# Nanobody variants against a Deinococcus DinB family protein

The target was a DinB family protein from Deinococcus.

Target sequence: MYSVTMTSTERPAEDPSRPYRIEPDTRHSPQIGALLEMLAYARLTTLQAVQGLSVEQLDATPPGFRNSIGMLLAHIAAVDRVYHWLSFGGRDPFTESIPEFDPYRSGLTMGAEGEPVRGRPLAWYLDELETSRGHTLATLAQRDDAWLASRLSVPGFDFPNHHWAWFHVMEDEVSHRGQIRLLRNIVAPKPAATAE

Starting nanobody, numbered sequentially along the chain: EVQLVESGGGLVQAGGSLRLSCAASGFPVIPSNMGWYRQAPGKQRVVVASIMFAGGKFYSNSVKGRFTISRDNAKNTVYLQMNSLKPEDTAVYYCAKSDSGDESVGDDEYDYWGQGTQVTVSS

Here is the predicted structure of the unmutated complex.
């Protein structure tokens, strides 16, 4: 199970150990399936790291940090969308104006372009993550291992292959989830144990 | 450790061109995110252009169509070709490099910075 969107009405009781196994569904090529499960695990850890955060906590930039948890979440969604356009859209979002992509530019550049992301509830960020991943699951899951091994075809991006690109989407999310956890410890510290 | 040396700055009349170079040493063979930033007197340092490790390029709106970033991996060098220069382009230009392949252009995503090269555009 490697999608953040699942049909819930027919699922058996969850096995809490299942996320610790990369066991791709036989409906996918082996490496596509394994990659989809790795993406889903990384997303699970992101979602766990941000549970219950308020708007103020999502927007906070404590001393020593330039990016809020909210901005990092927007960035994760933007990177997913960048590689989707590079893999399936045939266009370069870094240099082209693409109306469907342009709302992600503030997240991609972490506020260097466009308005910084602020004042949004957690649900807004979770919807952005789900929407961006939804485009990916609609397309990536339909490809096979031969395509995965092939290089990107957008001019200026022809040396990476699709396997590296989608591994990198996972790697980027994991790196930023580490940053998110550091920020969360500051803006939402756990209660001290000495109260009892 | 990584060191960055900018060159190619100077004085130029409005409408003219300059080409900046940033020679990097001590970094791995894998292309890294590199960028150009500028700081005008009394102002914050802002992004001008960047080139991502995977090949993607970013330009600020103020320079799109006039400036071109490029990279020569064999020389470990990134370039900024600046055409149609305006007095507003007057600034110290800094080269920056990250250790990672993050797709960010924010200045807190860059780990190494050069000492800067002055560009002055006279009217």
């Amino acid at each position: 199970m490697y999608s953040v969107t699942m049909t819930s009405t027919e699922r058996p009781a969850e096995d809490p150990s299942r996320p610790y196994r990369i066991e791709p569904d036989t409906r996918h090529s082996p490496q596509i399936g394994a990659l989809l499960e790795m993406l889903a695990y990384a997303r699970l850890t992101t979602l766990q790291a941000v549970q219950g955060l308020s708007v103020e906590q999502l927007d906070a930039t404590p001393p020593g940090f330039r990016n809020s948890i909210g901005m990092l979440l927007a960035h994760i969604a933007a990177v997913d969308r960048v590689y989707h356009w590079l893999s399936f859209g045939g266009r370069d979002p870094f240099t082209e104006s693409i109306p469907e992509f342009d709302p992600y530019r503030s997240g991609l550049t972490m506020g260097a372009e466009g308005e910084p992301v602020r004042g949004r509830p957690l649900a807004w960020y979770l919807d952005e993550l789900e929407t961006s991943r939804g485009h990916t699951l609609a397309t990536l899951a339909q490809r096979d291992d031969a395509w995965l091994a092939s290089r990107l075809s957008v001019p200026g991006f022809d040396f990476p292959n699709h396997h590296w690109a989608w591994f990198h989407v996972m790697e980027d999310e994991v790196s930023h989830r580490g940053q998110i956890r550091l920020l969360r410890n500051i803006v939402a510290p756990k209660p001290a144990a000495t109260a009892e | 450790e990584v060191q960055l040396v900018e060159s190619g700055g100077g004085l130029v009349q409005a409408g003219g061109s300059l080409r900046l170079s940033c020679a990097a040493s001590g970094f791995p063979v894998i292309p890294s995110n590199m960028g150009w930033y500028r700081q005008a007197p009394g102002k914050q340092r802002v992004v001008v252009a960047s080139i991502m490790f995977a090949g993607g390029k970013f330009y600020s709106n103020s320079v799109k169509g006039r400036f071109t970033i490029s990279r020569d991996n064999a020389k470990n060098t990134v370039y900024l070709q600046m055409n149609s220069l305006k007095p507003e382009d007057t600034a110290v230009y800094y080269c920056a490099k990250s250790d990672s392949g993050d797709e960010s252009v924010g200045d807190d995503e860059y780990d190494y910075w050069g000492q800067g090269t002055q560009v002055t555009v006279s009217s």

All structures and binding outcomes here are predictions from modelled interfaces, not measurements.

## The CDR2 and CDR3 loops

The first variant carried V105I in the binder's CDR3. The starting design had no reliable placement on the target, so the valine's partners were unknown. Predicted affinity went down. The slightly larger isoleucine left the placement just as uncertain, and no contacts explained the drop.

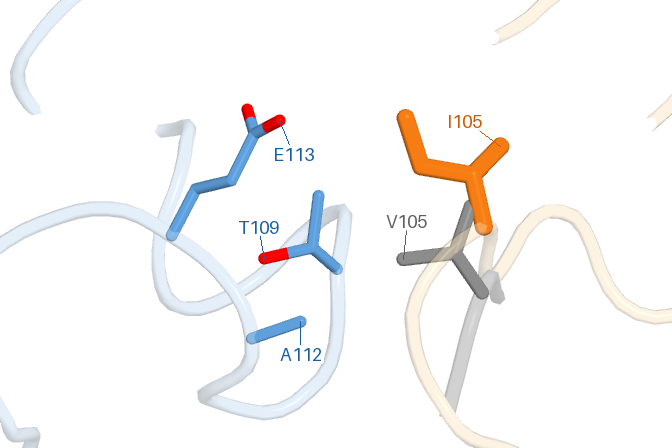
V105I near target T109, A112 and E113, with the old side chain in gray, the new one in orange and target residues in blue. In every panel, a dashed line is a polar contact in that particular model; the description keeps to bonds found in a majority of the models.

K57T exchanged a CDR2 lysine, also without assignable contacts, for a short, neutral threonine. The computed call was worse binding than the start. No dependable pose emerged to show whether charge or reach mattered.

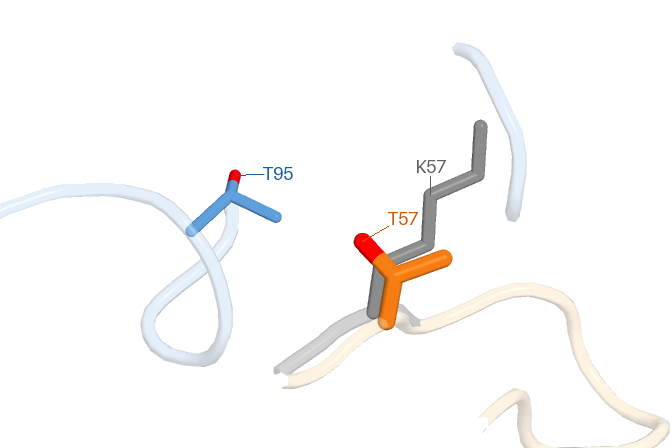
K57T beside target T95.

E103L replaced a CDR3 glutamate, its partners likewise unknown, with a hydrophobic leucine. Predicted binding strength seemed lower than for the starting design. The carboxylate may have been useful, although this variant offered no trustworthy structure to check.

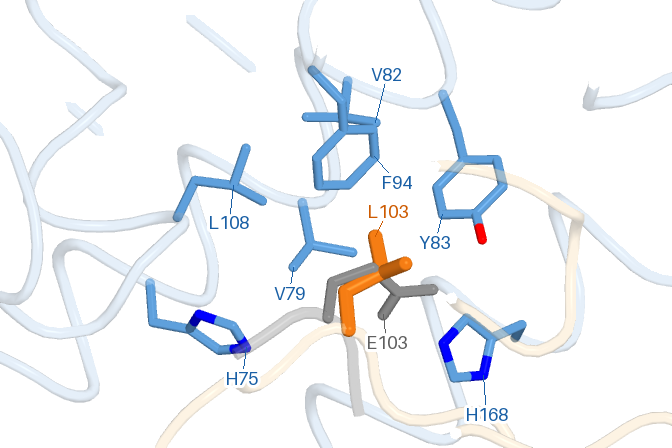
E103L among target residues including V79, Y83, F94 and H168.

F58S removed an aromatic ring from the still unplaced CDR2. In this variant, the binder's modelled hold on the target was weaker. Serine offers far less surface to bury, a possible reason that the uncertain pose could not confirm.

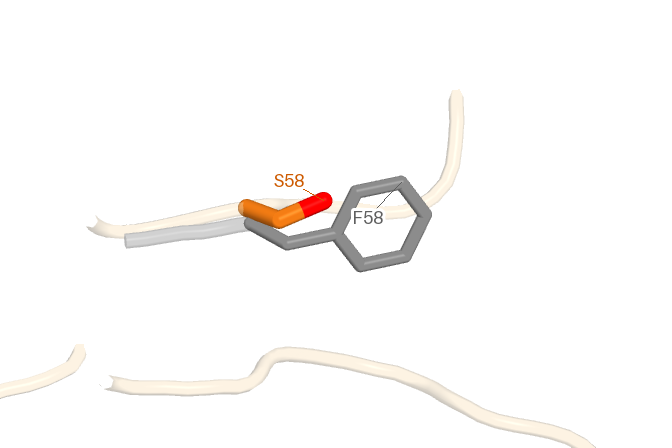
F58S, with the old binder laid onto the new pose and no target residue near enough to draw.

D102E lengthened a CDR3 aspartate with no established partners while keeping its charge. The sequence containing it was predicted to bind more loosely. Its position on the target remained unresolved, as did the cause.

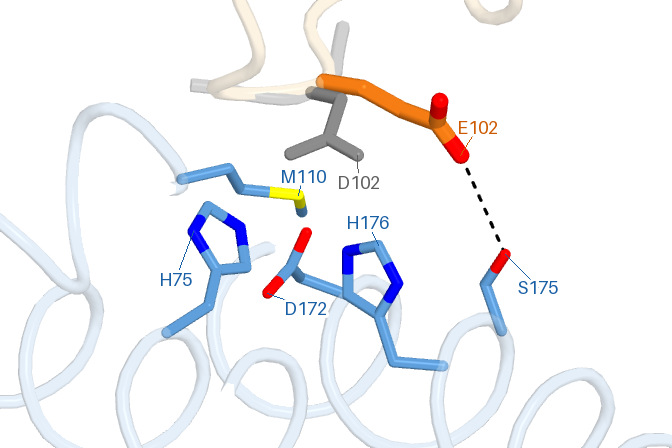
D102E near target H75, M110, D172 and H176.

F53V put a small, branched side chain in place of another CDR2 ring whose contacts were undefined. Predicted affinity stayed about flat. The binder still had no settled pose, and the start remained the working design.

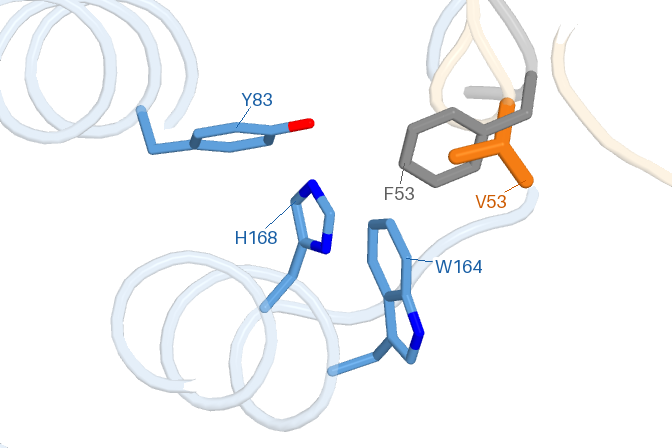
F53V with target Y83, W164 and H168.

A54I enlarged the neighbouring alanine, which had no assignable contacts either. The computed call was better binding. The nanobody now took a well-defined pose, with its I54 resting against target Y83, F157, P160 and W164. Isoleucine probably filled a hydrophobic space among these rings that a methyl group could not. A54I was carried forward.

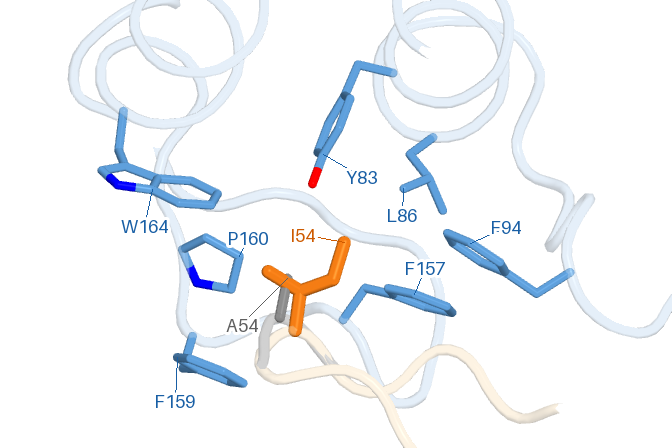
A54I among target residues including Y83, F157, P160 and W164.

F53Y added a hydroxyl to the binder ring that now lay against target F159. Predicted binding strength seemed about level with the working design. The tyrosine kept that contact, while binder I54 also reached target F159, binder D102 hydrogen-bonded to target H75, and binder E103 met target L108. These extra contacts brought no evident benefit, and phenylalanine was retained.

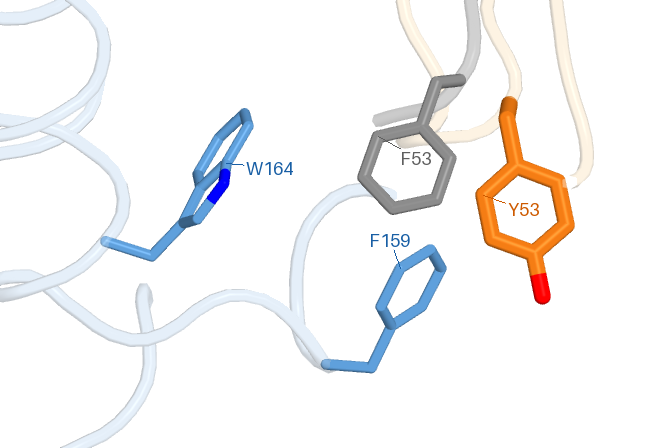
F53Y beside target F159 and W164.

## CDR3 and the target surface around Y83 and T109

S104W replaced a CDR3 serine that made no consistent contact with the target. In this variant, the binder's modelled hold was far stronger. The tryptophan lay against target T109, M110 and A112 and hydrogen-bonded to the T109 backbone. An indole combines a broad nonpolar face with an NH donor, and this stretch of the target appeared to suit both.

The pose also shifted. Binder F53 reached target H168, binder I54 reached target F94, and binder D102 hydrogen-bonded to target H75, while binder M52 and V105 left target F94 and T109, respectively. Some of the gain may therefore have come from reseating the whole nanobody. S104W joined A54I in the working design.

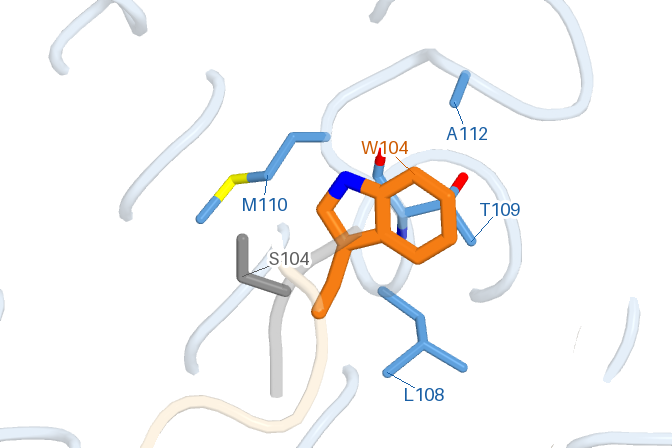
S104W with target L108, T109, M110 and A112.

E103Y changed a binder glutamate that sat against target V79, Y83, F94 and H168 and hydrogen-bonded to Y83 and H168, close to the like charge of target D172. The sequence containing it was predicted to bind far more loosely. The tyrosine touched target V82, Y83 and L108 but made neither hydrogen bond. Binder W104 picked up target F94, whereas binder I54 lost target F94 and P160, and binder F58 lost target T109. Any relief from charge repulsion was apparently outweighed by the missing hydrogen bonds and disturbed CDR2 packing.

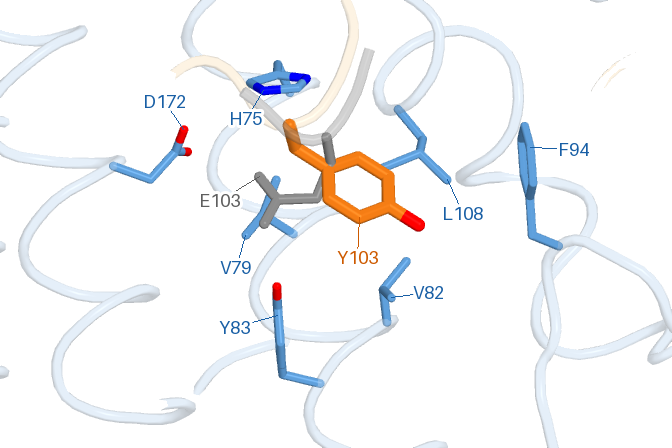
E103Y among target residues including V82, Y83, L108 and D172.

The next variant combined G101H, at a binder glycine that only grazed target H168, with E103D, which shortened the glutamate bonded to target Y83 and H168. Predicted affinity went up. The new histidine also just grazed target H168. The aspartate preserved the hydrogen bonds and stayed near target V79 and D172, though it no longer reached F94. Binder D102 lost its contact with target H75 and its hydrogen bond to target H176.

A shorter acid may pay less to hold still, but the contacts did not explain the gain, and neither replacement could be credited alone. Both were carried forward.

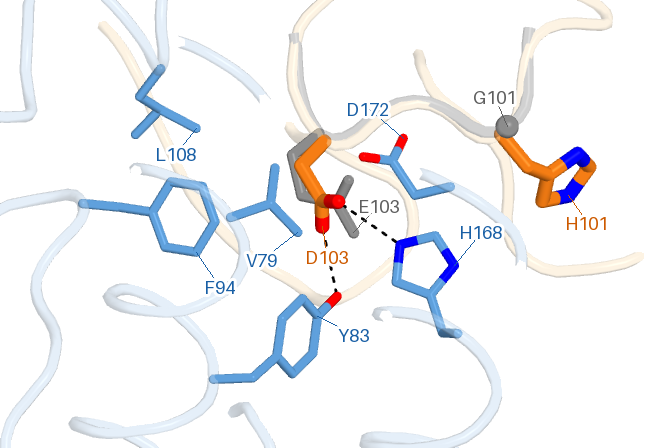
G101H and E103D with target residues including V79, Y83, H168 and D172.

## Both loops and the target surface around F94 and F157

G55W placed a tryptophan at a CDR2 glycine that only brushed target G156 and F157. The computed call was far worse binding than the working design. The binder could no longer be placed reliably. There may have been no room for the ring, or the loop may have needed a backbone conformation that glycine adopts more easily.

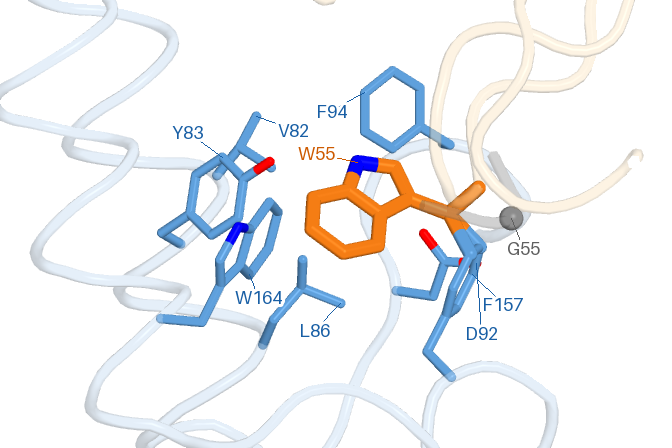
G55W among target residues including Y83, F94, F157 and W164.

I54Y came together with H101L. The binder's isoleucine had nestled among target F94, F157, P160 and W164, while its histidine hardly met target H168. Predicted binding strength seemed far lower than for the working design. The tyrosine kept target F94 and F157 but lost P160 and W164, the leucine remained marginal, and binder D103 lost its packing against target Y83. A flat, bulky ring may fit poorly where a branched chain sat well, although a cost from H101L could not be excluded.

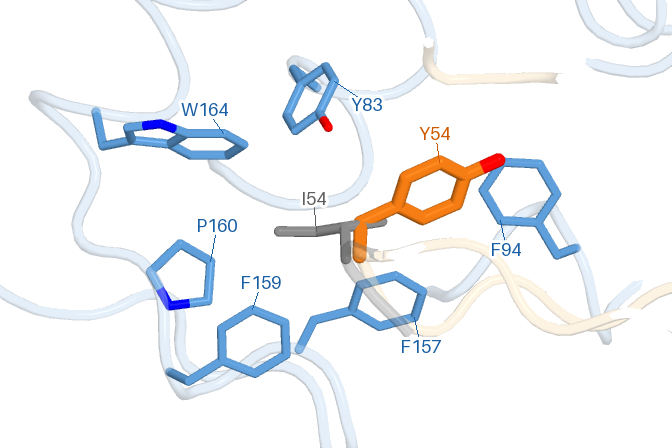
I54Y with target residues including F94, F157, P160 and W164.

D103Y removed the binder aspartate that touched target V79 and hydrogen-bonded to target Y83 and H168. In this variant, the binder's modelled hold was much weaker. The tyrosine lay among target V82, Y83, F94, L108 and F157 and formed a hydrogen bond to target D92. However, binder I54 lost target F94, and binder W104 lost its bond to the target T109 backbone. As with E103Y, new aromatic contacts seemed a poor exchange for the carboxylate's hydrogen bonds and the fit around them.

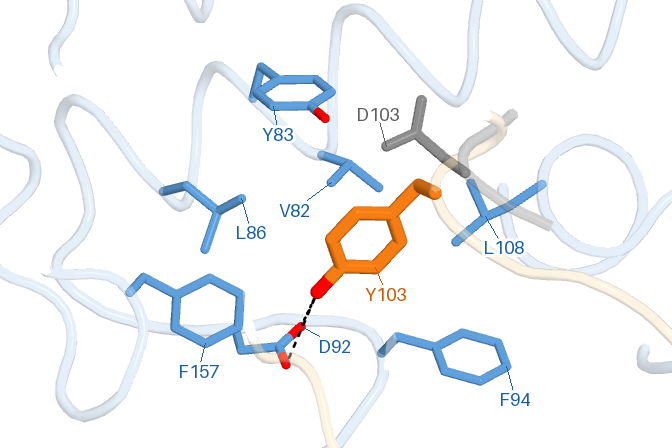
D103Y among target residues including V82, Y83, D92, F94 and L108.

F53Y was paired with G55I in CDR2, where the phenylalanine now rested on target W164 and H168 and the glycine skimmed target G156 and F157. The sequence containing both was predicted to bind far more loosely. No credible pose remained. Because F53Y had been roughly neutral in an earlier background and G55W had also unsettled the pose, losing the glycine was the likelier cause, though this variant did not isolate it.

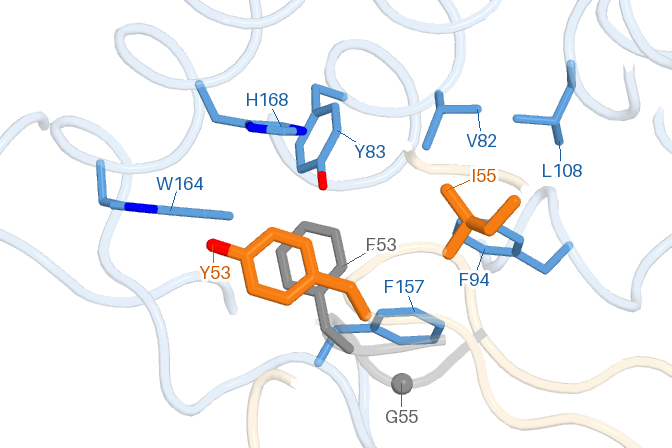
F53Y and G55I laid onto the earlier design's pose, with target residues including F94, F157, W164 and H168.

G56I changed the adjacent binder glycine, which lightly touched target F94 and F157. Predicted affinity went down. The isoleucine packed against both rings, but binder I54 lost target F94 and P160. The new side chain probably competed with I54 for the same surface, and the glycine was kept.

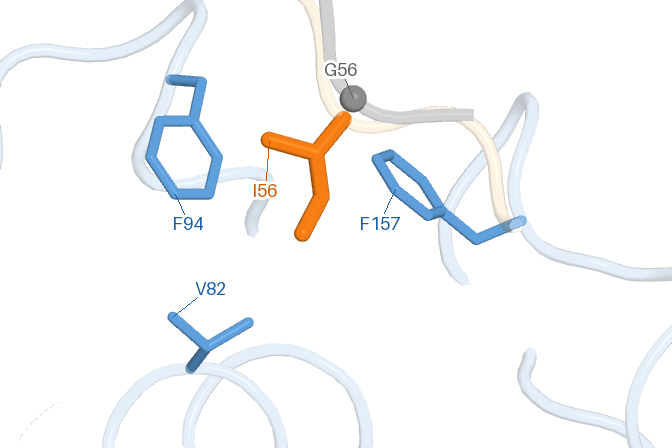
G56I beside target V82, F94 and F157.

## The whole interface

The best design in the series carried A54I, G101H, E103D and S104W. It had a confidently modelled interface and was predicted to bind far better than the start.

Final sequence: EVQLVESGGGLVQAGGSLRLSCAASGFPVIPSNMGWYRQAPGKQRVVVASIMFIGGKFYSNSVKGRFTISRDNAKNTVYLQMNSLKPEDTAVYYCAKSDSHDDWVGDDEYDYWGQGTQVTVSS

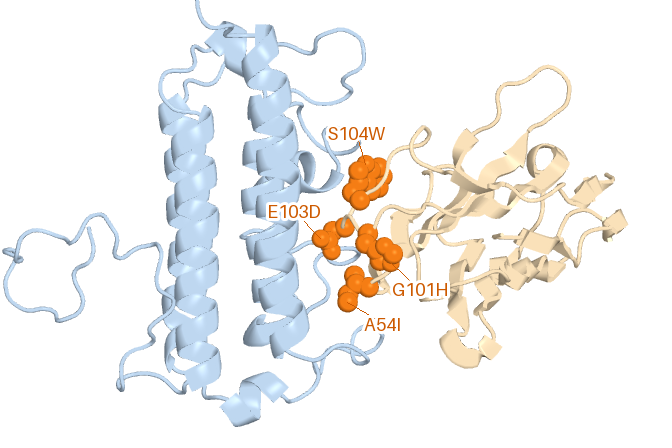
The final complex, with the target in pale blue, the binder in pale orange and side chains that differ from the start as orange spheres.

Against this target, the predictions favor an interface built on binder positions 54, 103 and 104. Position 54 suits a branched hydrophobic side chain, with isoleucine fitting among target F94, F157, P160 and W164. Position 103 suits an acid that hydrogen-bonds to target Y83 and H168, despite the nearby target D172. Position 104 suits a tryptophan that covers target L108, T109, M110 and A112 and bonds to the T109 backbone.

Around this core in the model, binder P31 meets target F159, binder F53 rests on target W164 and H168, binder F58 lies against target F94 and T109, and binder D108 forms a salt bridge with target R66. The evidence for their importance is thinner, since binder P31 and D108 were never varied and position 53 tolerated early single replacements.

The predictions favor keeping the glycines at binder positions 55 and 56, and avoiding leucine or tyrosine at 103 and probably tyrosine at 54. Added bulk was favored where it reached unused target surface, and disfavored where it displaced the packing and hydrogen bonds of the core.